Mutations in a nanobody designed against a bacterial nuclear transport factor 2 family protein

The target was a bacterial protein of the nuclear transport factor 2 family.

Target sequence: MPKTRPSRPWLWAIPLLFLSPAWAGSPAPLPEGDALVRTISTLDGKLFDAYNRCDLKTFGDYFAPDVEFFHDKGGLMTSRDAVVDATRRNICHKVRRELVGTLEVYPIKDYGAIETGTHRFCAIGGSACQGEGKFLHIWRYHDGQWQLTRVVSYDHHSIEGSVK

Starting nanobody, numbered sequentially along the chain: QVQLQESGGGLVQAGGSLRLSCAASGTTVSKNFMGWYRQAPGKERELVAGIYRSGKTYYADSVKSRFTISRDNAKNTVYLQMNSLKPEDTAVYYCAAFGWGGWQEFYWGQGTQVTVSS

Co-folded model of the target and the binder:
């Protein structure tokens, strides 16, 4: 990518290097700290909103084409297409995902982020939940875009949802 | 192969009762969350009743106190007793099983029509 010169901000002589992405046409730098947590939390929400609506195009776009998805009950999938197909067959119009508690988010230097948490799975069309599991997501930040490159879904087990 | 076969639907006058049955094969009803869904024309499927492995039950607010889910483990069958039926209960009723063997294994029955006339 050719670098462009910043426009001439002559009268305030100290440009904050980490605040200059607007001048270059370059993607924003990898977010840090609370900004990273907020970013990944927003991505998780949008990803699973698409999952819960069976919007498979939007859902699939969050995955790298060559994602590796390790599911303790379903085995290994090694492509976006396999993940989307499994979601269509097993999830769509059957169950919805809810996050349990909060996410944990950690940076991966010069790459992206680790996201971990617990989520549960509930019968579509009601409030009864039947399953729960843990997840670890690896998000890659590349050219201003976030994609899942590794997904680990594990400790899947039956639960009985609250009747309250 | 898991199969769920519903029976007991039909035409009934408002205020009447029906009992739906769901005979399961290829899975054990006591090892699943077993549910009854209904779907009226042009509407999404609604979970109206469910029974957990422990025997704990779930009911949608719209059917609470009028419908009772139960199971007979010896017959591998789940029941939905529907009392005080209303025209708005008219729908195809589906038995469903949620088995947690992998990928939230989930099975539908073929459905049975319930029609409640006024």
């Amino acid at each position: 990518m050719p670098k462009t010169r910043p426009s001439r901000p002559w009268l305030w002589a100290i440009p904050l290097l980490f605040l200059s992405p607007a001048w270059a046409g370059s993607p924003a730098p990898l977010p840090e700290g609370d900004a990273l947590v907020r970013t990944i939390s927003t991505l998780d929400g949008k990803l699973f909103d698409a999952y819960n609506r069976c919007d498979l195009k939007t859902f699939g776009d969050y995955f790298a084409p060559d994602v590796e998805f390790f599911h303790d009950k379903g085995g290994l999938m090694t492509s976006r297409d396999a993940v989307v197909d499994a979601t269509r067959r097993n999830i769509c119009h059957k169950v919805r995902r809810e996050l349990v508690g909060t996410l944990e988010v950690y940076p991966i230097k010069d790459y992206g982020a680790i996201e971990t948490g617990t989520h549960r799975f509930c019968a579509i069309g009601g409030s009864a939940c039947q399953g729960e599991g843990k997840f670890l997501h690896i998000w890659r930040y590349h050219d201003g875009q976030w994609q899942l490159t590794r997904v680990v879904s594990y400790d899947h087990h039956s639960i009985e949802g609250s009747v309250k | 192969q898991v199969q769920l076969q519903e029976s007991g639907g039909g035409l009934v006058q408002a205020g009447g009762s029906l009992r739906l049955s769901c005979a399961a094969s290829g899975t054990t009803v006591s090892k699943n969350f077993m549910g009854w869904y209904r779907q009226a024309p042009g509407k999404e499927r609604e979970l109206v009743a469910g029974i957990y492995r422990s025997g704990k039950t779930y009911y949608a607010d719209s059917v609470k106190s009028r419908f009772t889910i139960s199971r007979d483990n010896a017959k591998n069958t789940v029941y939905l007793q529907m009392n005080s039926l209303k025209p708005e209960d008219t729908a195809v009723y589906y038995c469903a099983a949620f088995g947690w063997g992998g990928w939230q294994e989930f099975y539908w029955g073929q459905g049975t029509q319930v029609t409640v006339s006024s």

All structures and outcomes were computed, and none was confirmed by experiment.

The first variant was G99→K + W100→F + G101→D + W103→I, all in CDR3. G99 had no stable contact, G101 grazed target K73, W100 lay against target F121, G131 and H156, and W103 covered target F69, H71, G74, M77, A86 and N90. Judged against the starting design, its predicted hold was firmer, and it became the best design so far. F100 added contacts with target Q130 and H157 and a backbone hydrogen bond to S158, while I103 touched only K73 and binder Q104 reached target V95. K99 and D101 made little or no contact. The smaller ring at 100 may have fitted the target's strands better, although no mutation was isolated.

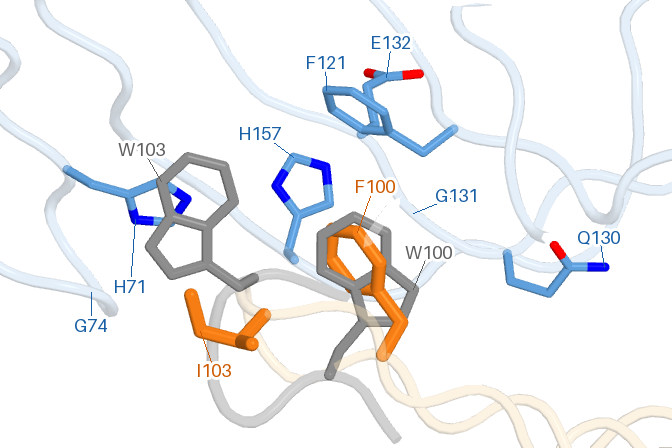
W100→F and W103→I with target H71, G74, F121 and Q130, showing old side chains in gray, new ones in orange and target residues in blue. Only one of the repeated predictions is pictured each time, with dashes for its possible hydrogen bonds; the text goes by what most predictions agree on, which may be fewer bonds.

The next variant was F33→L + Y52→G + Y58→F + F100→Y. F33 in CDR1 rested on target A128 and Q130. In CDR2, Y52 hydrogen-bonded to the target backbone at C129 and G161, and Y58 at S127, while F100 occupied the F121 patch. With these mutations, the binder was predicted to bind far worse. No reliable pose emerged, so the cause was uncertain, though losing both tyrosine hydroxyls probably contributed.

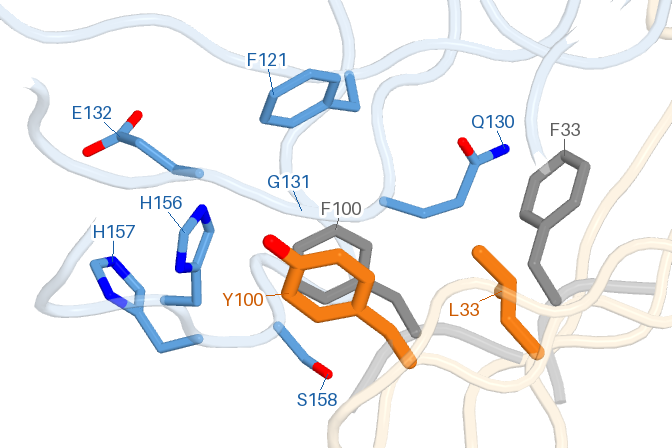
F100→Y and F33→L with target F121, Q130 and H156.

F33→V + F98→M removed two rings, one lying on target A128 and Q130 and the other, in CDR3, on target V95, A123 and Q130. The pair impaired predicted binding. V33 kept only Q130, M98 found no lasting partner, and the binder shifted, breaking the backbone hydrogen bonds from framework Y37 and L47 to target I124 and G125. The flat rings may have helped to seat the binder.

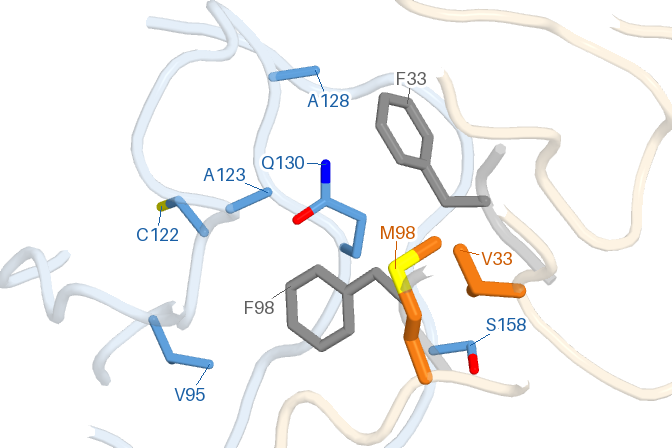
F33→V and F98→M with target V95, A123, A128 and Q130.

K99→R + F100→W + Q104→L + E105→N altered F100 on the target's F121 patch, Q104 on target V95, and two residues without stable contacts. Engineered into the best design so far, the mutations loosened modelled binding. L104 added target K94, but W100 lacked the contacts with H156, H157 and S158, and binder K56 lost its hydrogen bond to target E160. The bulkier indole possibly fitted this patch less well.

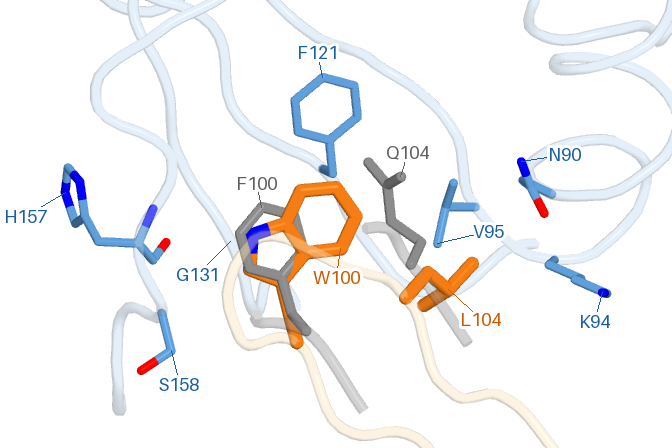
F100→W and Q104→L with target K94, V95, F121 and H157.

In R53→L + Y58→L + F98→M + F106→L, the old residues had respectively brushed target S158 and E160, engaged S127 and A128, covered V95, A123 and Q130, and leaned on K94. The variant's predicted hold was far looser, and the complex could not be modelled with confidence. Removing three contacting aromatic rings at once was a plausible cause.

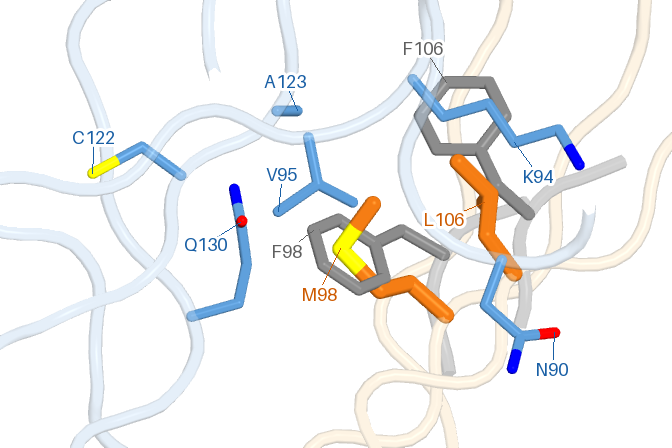
F98→M and F106→L with target K94, V95, A123 and Q130.

G102→H + I103→T replaced a glycine whose backbone hydrogen-bonded to target H71 and an isoleucine beside target K73. The binder was predicted to bind about equally well, and the mutations were not kept. H102 met target K73 and G74, and the backbones of T103 and Q104 bonded to target K94, but F100 lost target H156 and S158. Gains and losses apparently cancelled.

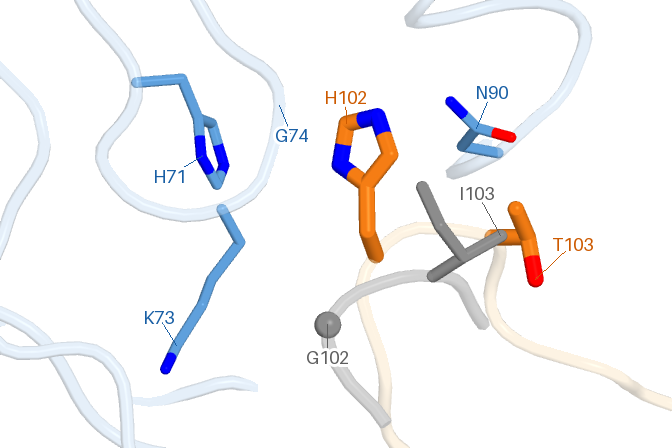
G102→H and I103→T with target H71, K73, G74 and N90, with the old binder laid onto the new pose.

R53→P + Q104→P placed prolines in CDR2, where R53 had grazed target S158 and E160, and in CDR3, where Q104 had touched target V95. The pair improved predicted binding, and this variant became the best design so far. P104 kept V95 and added N90 and I91 of a target helix, whereas P53 only brushed E160. The compact nonpolar ring at 104 probably suited that surface, and either proline could have stiffened its loop.

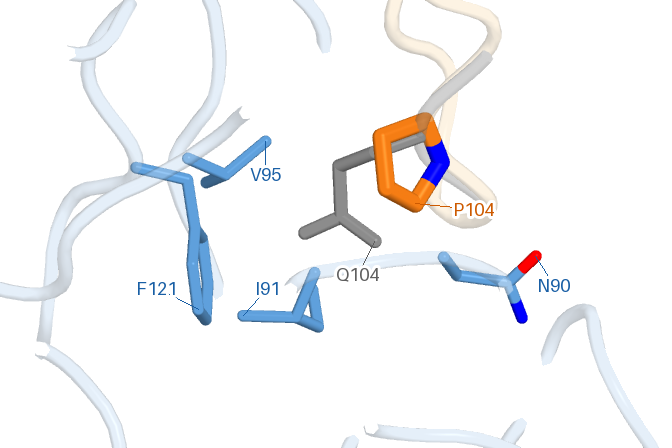
Q104→P with target N90, I91, V95 and F121.

Y52→H + P53→V + S54→G + F106→H changed three CDR2 residues around target E160, including Y52 with its bonds to target C129 and G161 and S54 with its bonds to E160 itself. F106 had rested on target K94. The mutations greatly loosened predicted binding and left no dependable pose. Histidine may have been too short to replace tyrosine, and glycine lacked the serine hydroxyl.

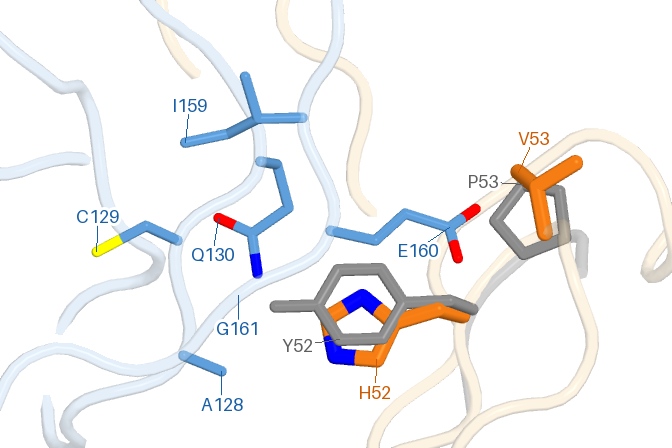
Y52→H and P53→V with target C129, E160 and G161, with the variant laid onto the earlier design's pose.

F33→W + F106→V enlarged the ring on target A128 and Q130 and removed the one on target K94. Compared with the best design so far, the predicted hold was looser. Yet W33 kept both partners and added target A123, V106 still touched K94, and binder I103 gained target N90. The contacts did not explain the decline.

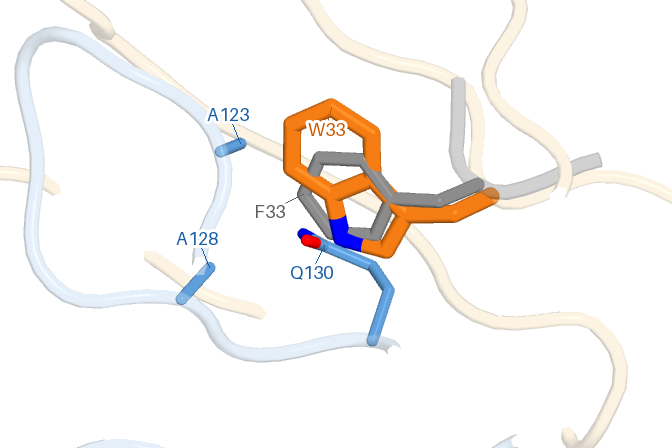
F33→W with target A123, A128 and Q130.

Y52→K + S54→T altered the two CDR2 residues that hydrogen-bonded to target C129, G161 and E160. The binder was expected to bind far worse. Both new residues made only glancing contact, and binder L47 and K56 lost their bonds to target G125 and E160. A positive charge near E160 seemed a poor substitute for the tyrosine, although the branched threonine may also have interfered.

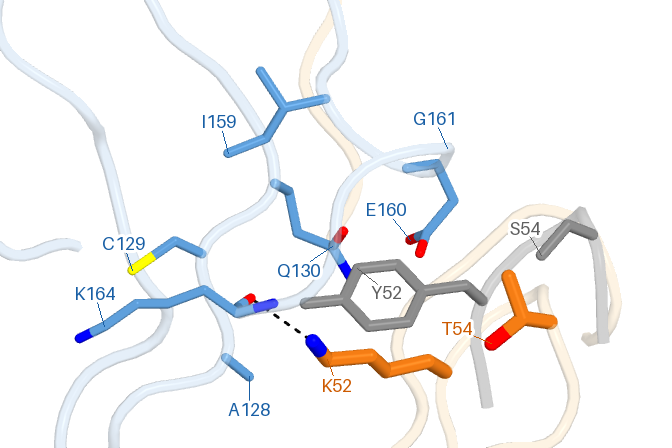
Y52→K and S54→T with target C129, E160 and G161.

Y52→G + Y58→W + F98→M + I103→K replaced the tyrosines bonded to target C129, G161 and S127, the ring on target V95, A123 and Q130, and the isoleucine against target K73. These changes severely impaired predicted binding, and no trustworthy pose was obtained. Several anchors were removed together, and a lysine beside target K73 might have added repulsion.

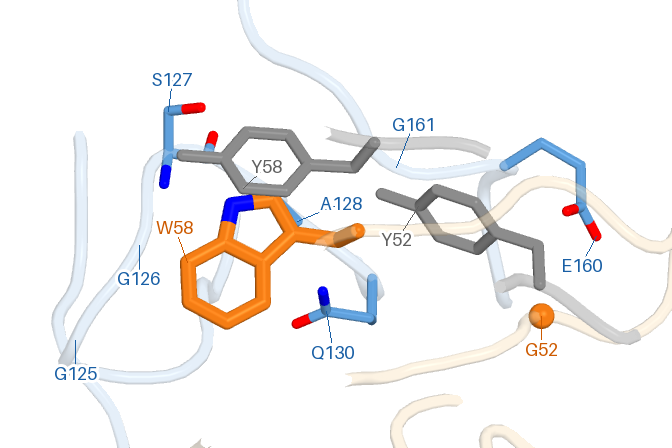
Y58→W and Y52→G with target S127, A128, E160 and G161.

F100→L + G102→R changed the CDR3 ring spanning target F121, Q130, G131, H156 and H157, and the glycine bonded to target H71. The mutations loosened modelled binding by a large margin. L100 retained only F121 and Q130, R102 merely skimmed target K73, and binder I103 and P104 lost target K73 and V95, respectively. Leucine probably covered too little surface, and arginine may have been unwelcome near K73.

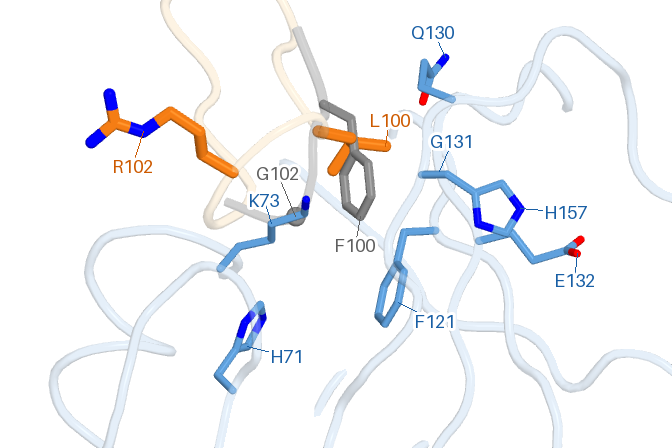
F100→L and G102→R with target H71, K73, F121 and Q130.

Y52→D + Y58→G + F98→Y + P104→S removed both CDR2 tyrosines from the target's S127–C129 stretch, added a hydroxyl to the ring on target V95, A123 and Q130, and replaced the proline on target N90, I91 and V95. The predicted hold was far looser. The binder moved, Y37 lost target I124, Y98 kept only V95, and the other new residues made slight contact. Without the tyrosines, the binder seemed unable to keep its position.

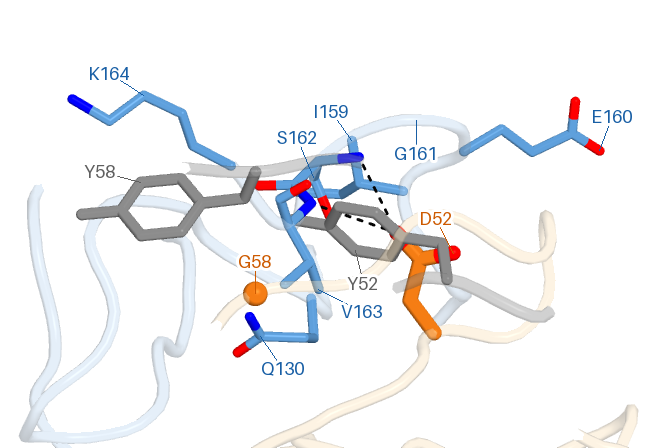
Y52→D and Y58→G with target E160, G161, S162 and V163.

F33→D + F100→W exchanged the two phenylalanines that shared target Q130, one also touching A128 and the other F121, G131, H156 and H157. The binder was predicted to bind far worse. D33 hydrogen-bonded to Q130 but lost A128, W100 missed both histidines, and binder Y37 left target I124. The new polar bond apparently could not offset the lost packing.

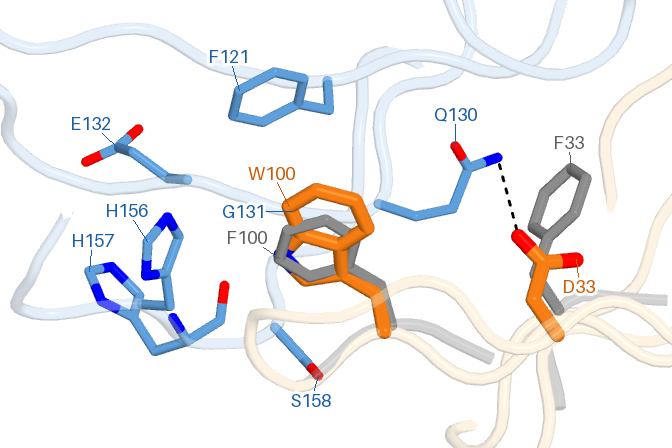
F100→W and F33→D with target F121, Q130, H156 and H157.

Y52→R + D101→S replaced the tyrosine bonded to target C129 and G161 and an aspartate that grazed target K73, H156 and S158. The pair impaired predicted binding. R52 formed a salt bridge with target E160, but the tyrosine's bonds disappeared, as did those from binder L47 and K56 to target G125 and E160. S101 had no stable contact. As with lysine, charge did not appear to replace the tyrosine's ring and hydroxyl.

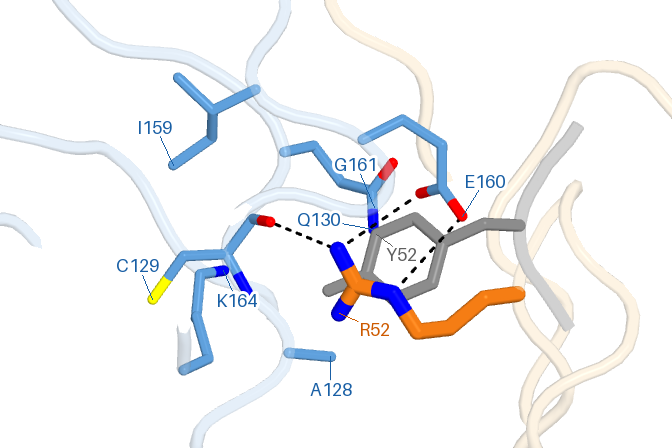
Y52→R with target C129, E160 and G161.

The best design overall carried R53→P + G99→K + W100→F + G101→D + W103→I + Q104→P. Its interface was modelled with confidence, and it was predicted to bind far better than the starting nanobody.

Final sequence: QVQLQESGGGLVQAGGSLRLSCAASGTTVSKNFMGWYRQAPGKERELVAGIYPSGKTYYADSVKSRFTISRDNAKNTVYLQMNSLKPEDTAVYYCAAFKFDGIPEFYWGQGTQVTVSS

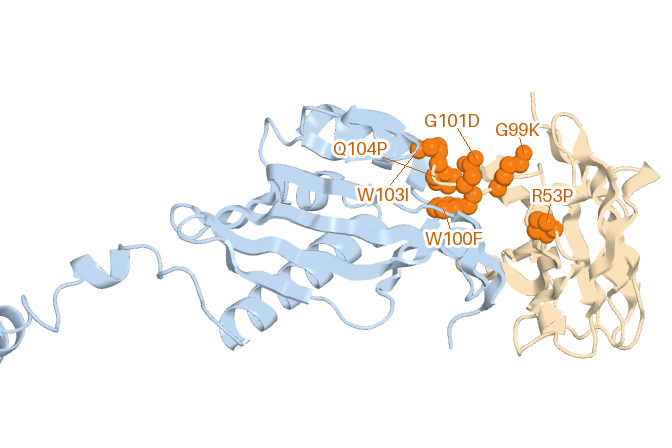
The whole final complex, with the target in pale blue, the binder in pale orange and side chains that differ from the start as orange spheres.

Taken together, the predictions favored aromatic packing and hydrogen bonds to the target's backbone. Binder Y37, L47, Y58 and Y52 held the target's I124–C129 stretch, while Y52, S54 and K56 secured E160 and G161. Phenylalanines were favored at binder positions 33, 98 and 100, around target Q130 and F121, and at 106, against target K94. A compact proline at 104 suited target N90, I91 and V95, whereas 102 and 103 tolerated histidine and threonine together.

The predictions argued against replacing either CDR2 tyrosine, trading Y52 for a charge near target E160, or making the phenylalanines smaller, more polar or larger. Because mutations were always tested in groups, these preferences for individual positions remained inferences.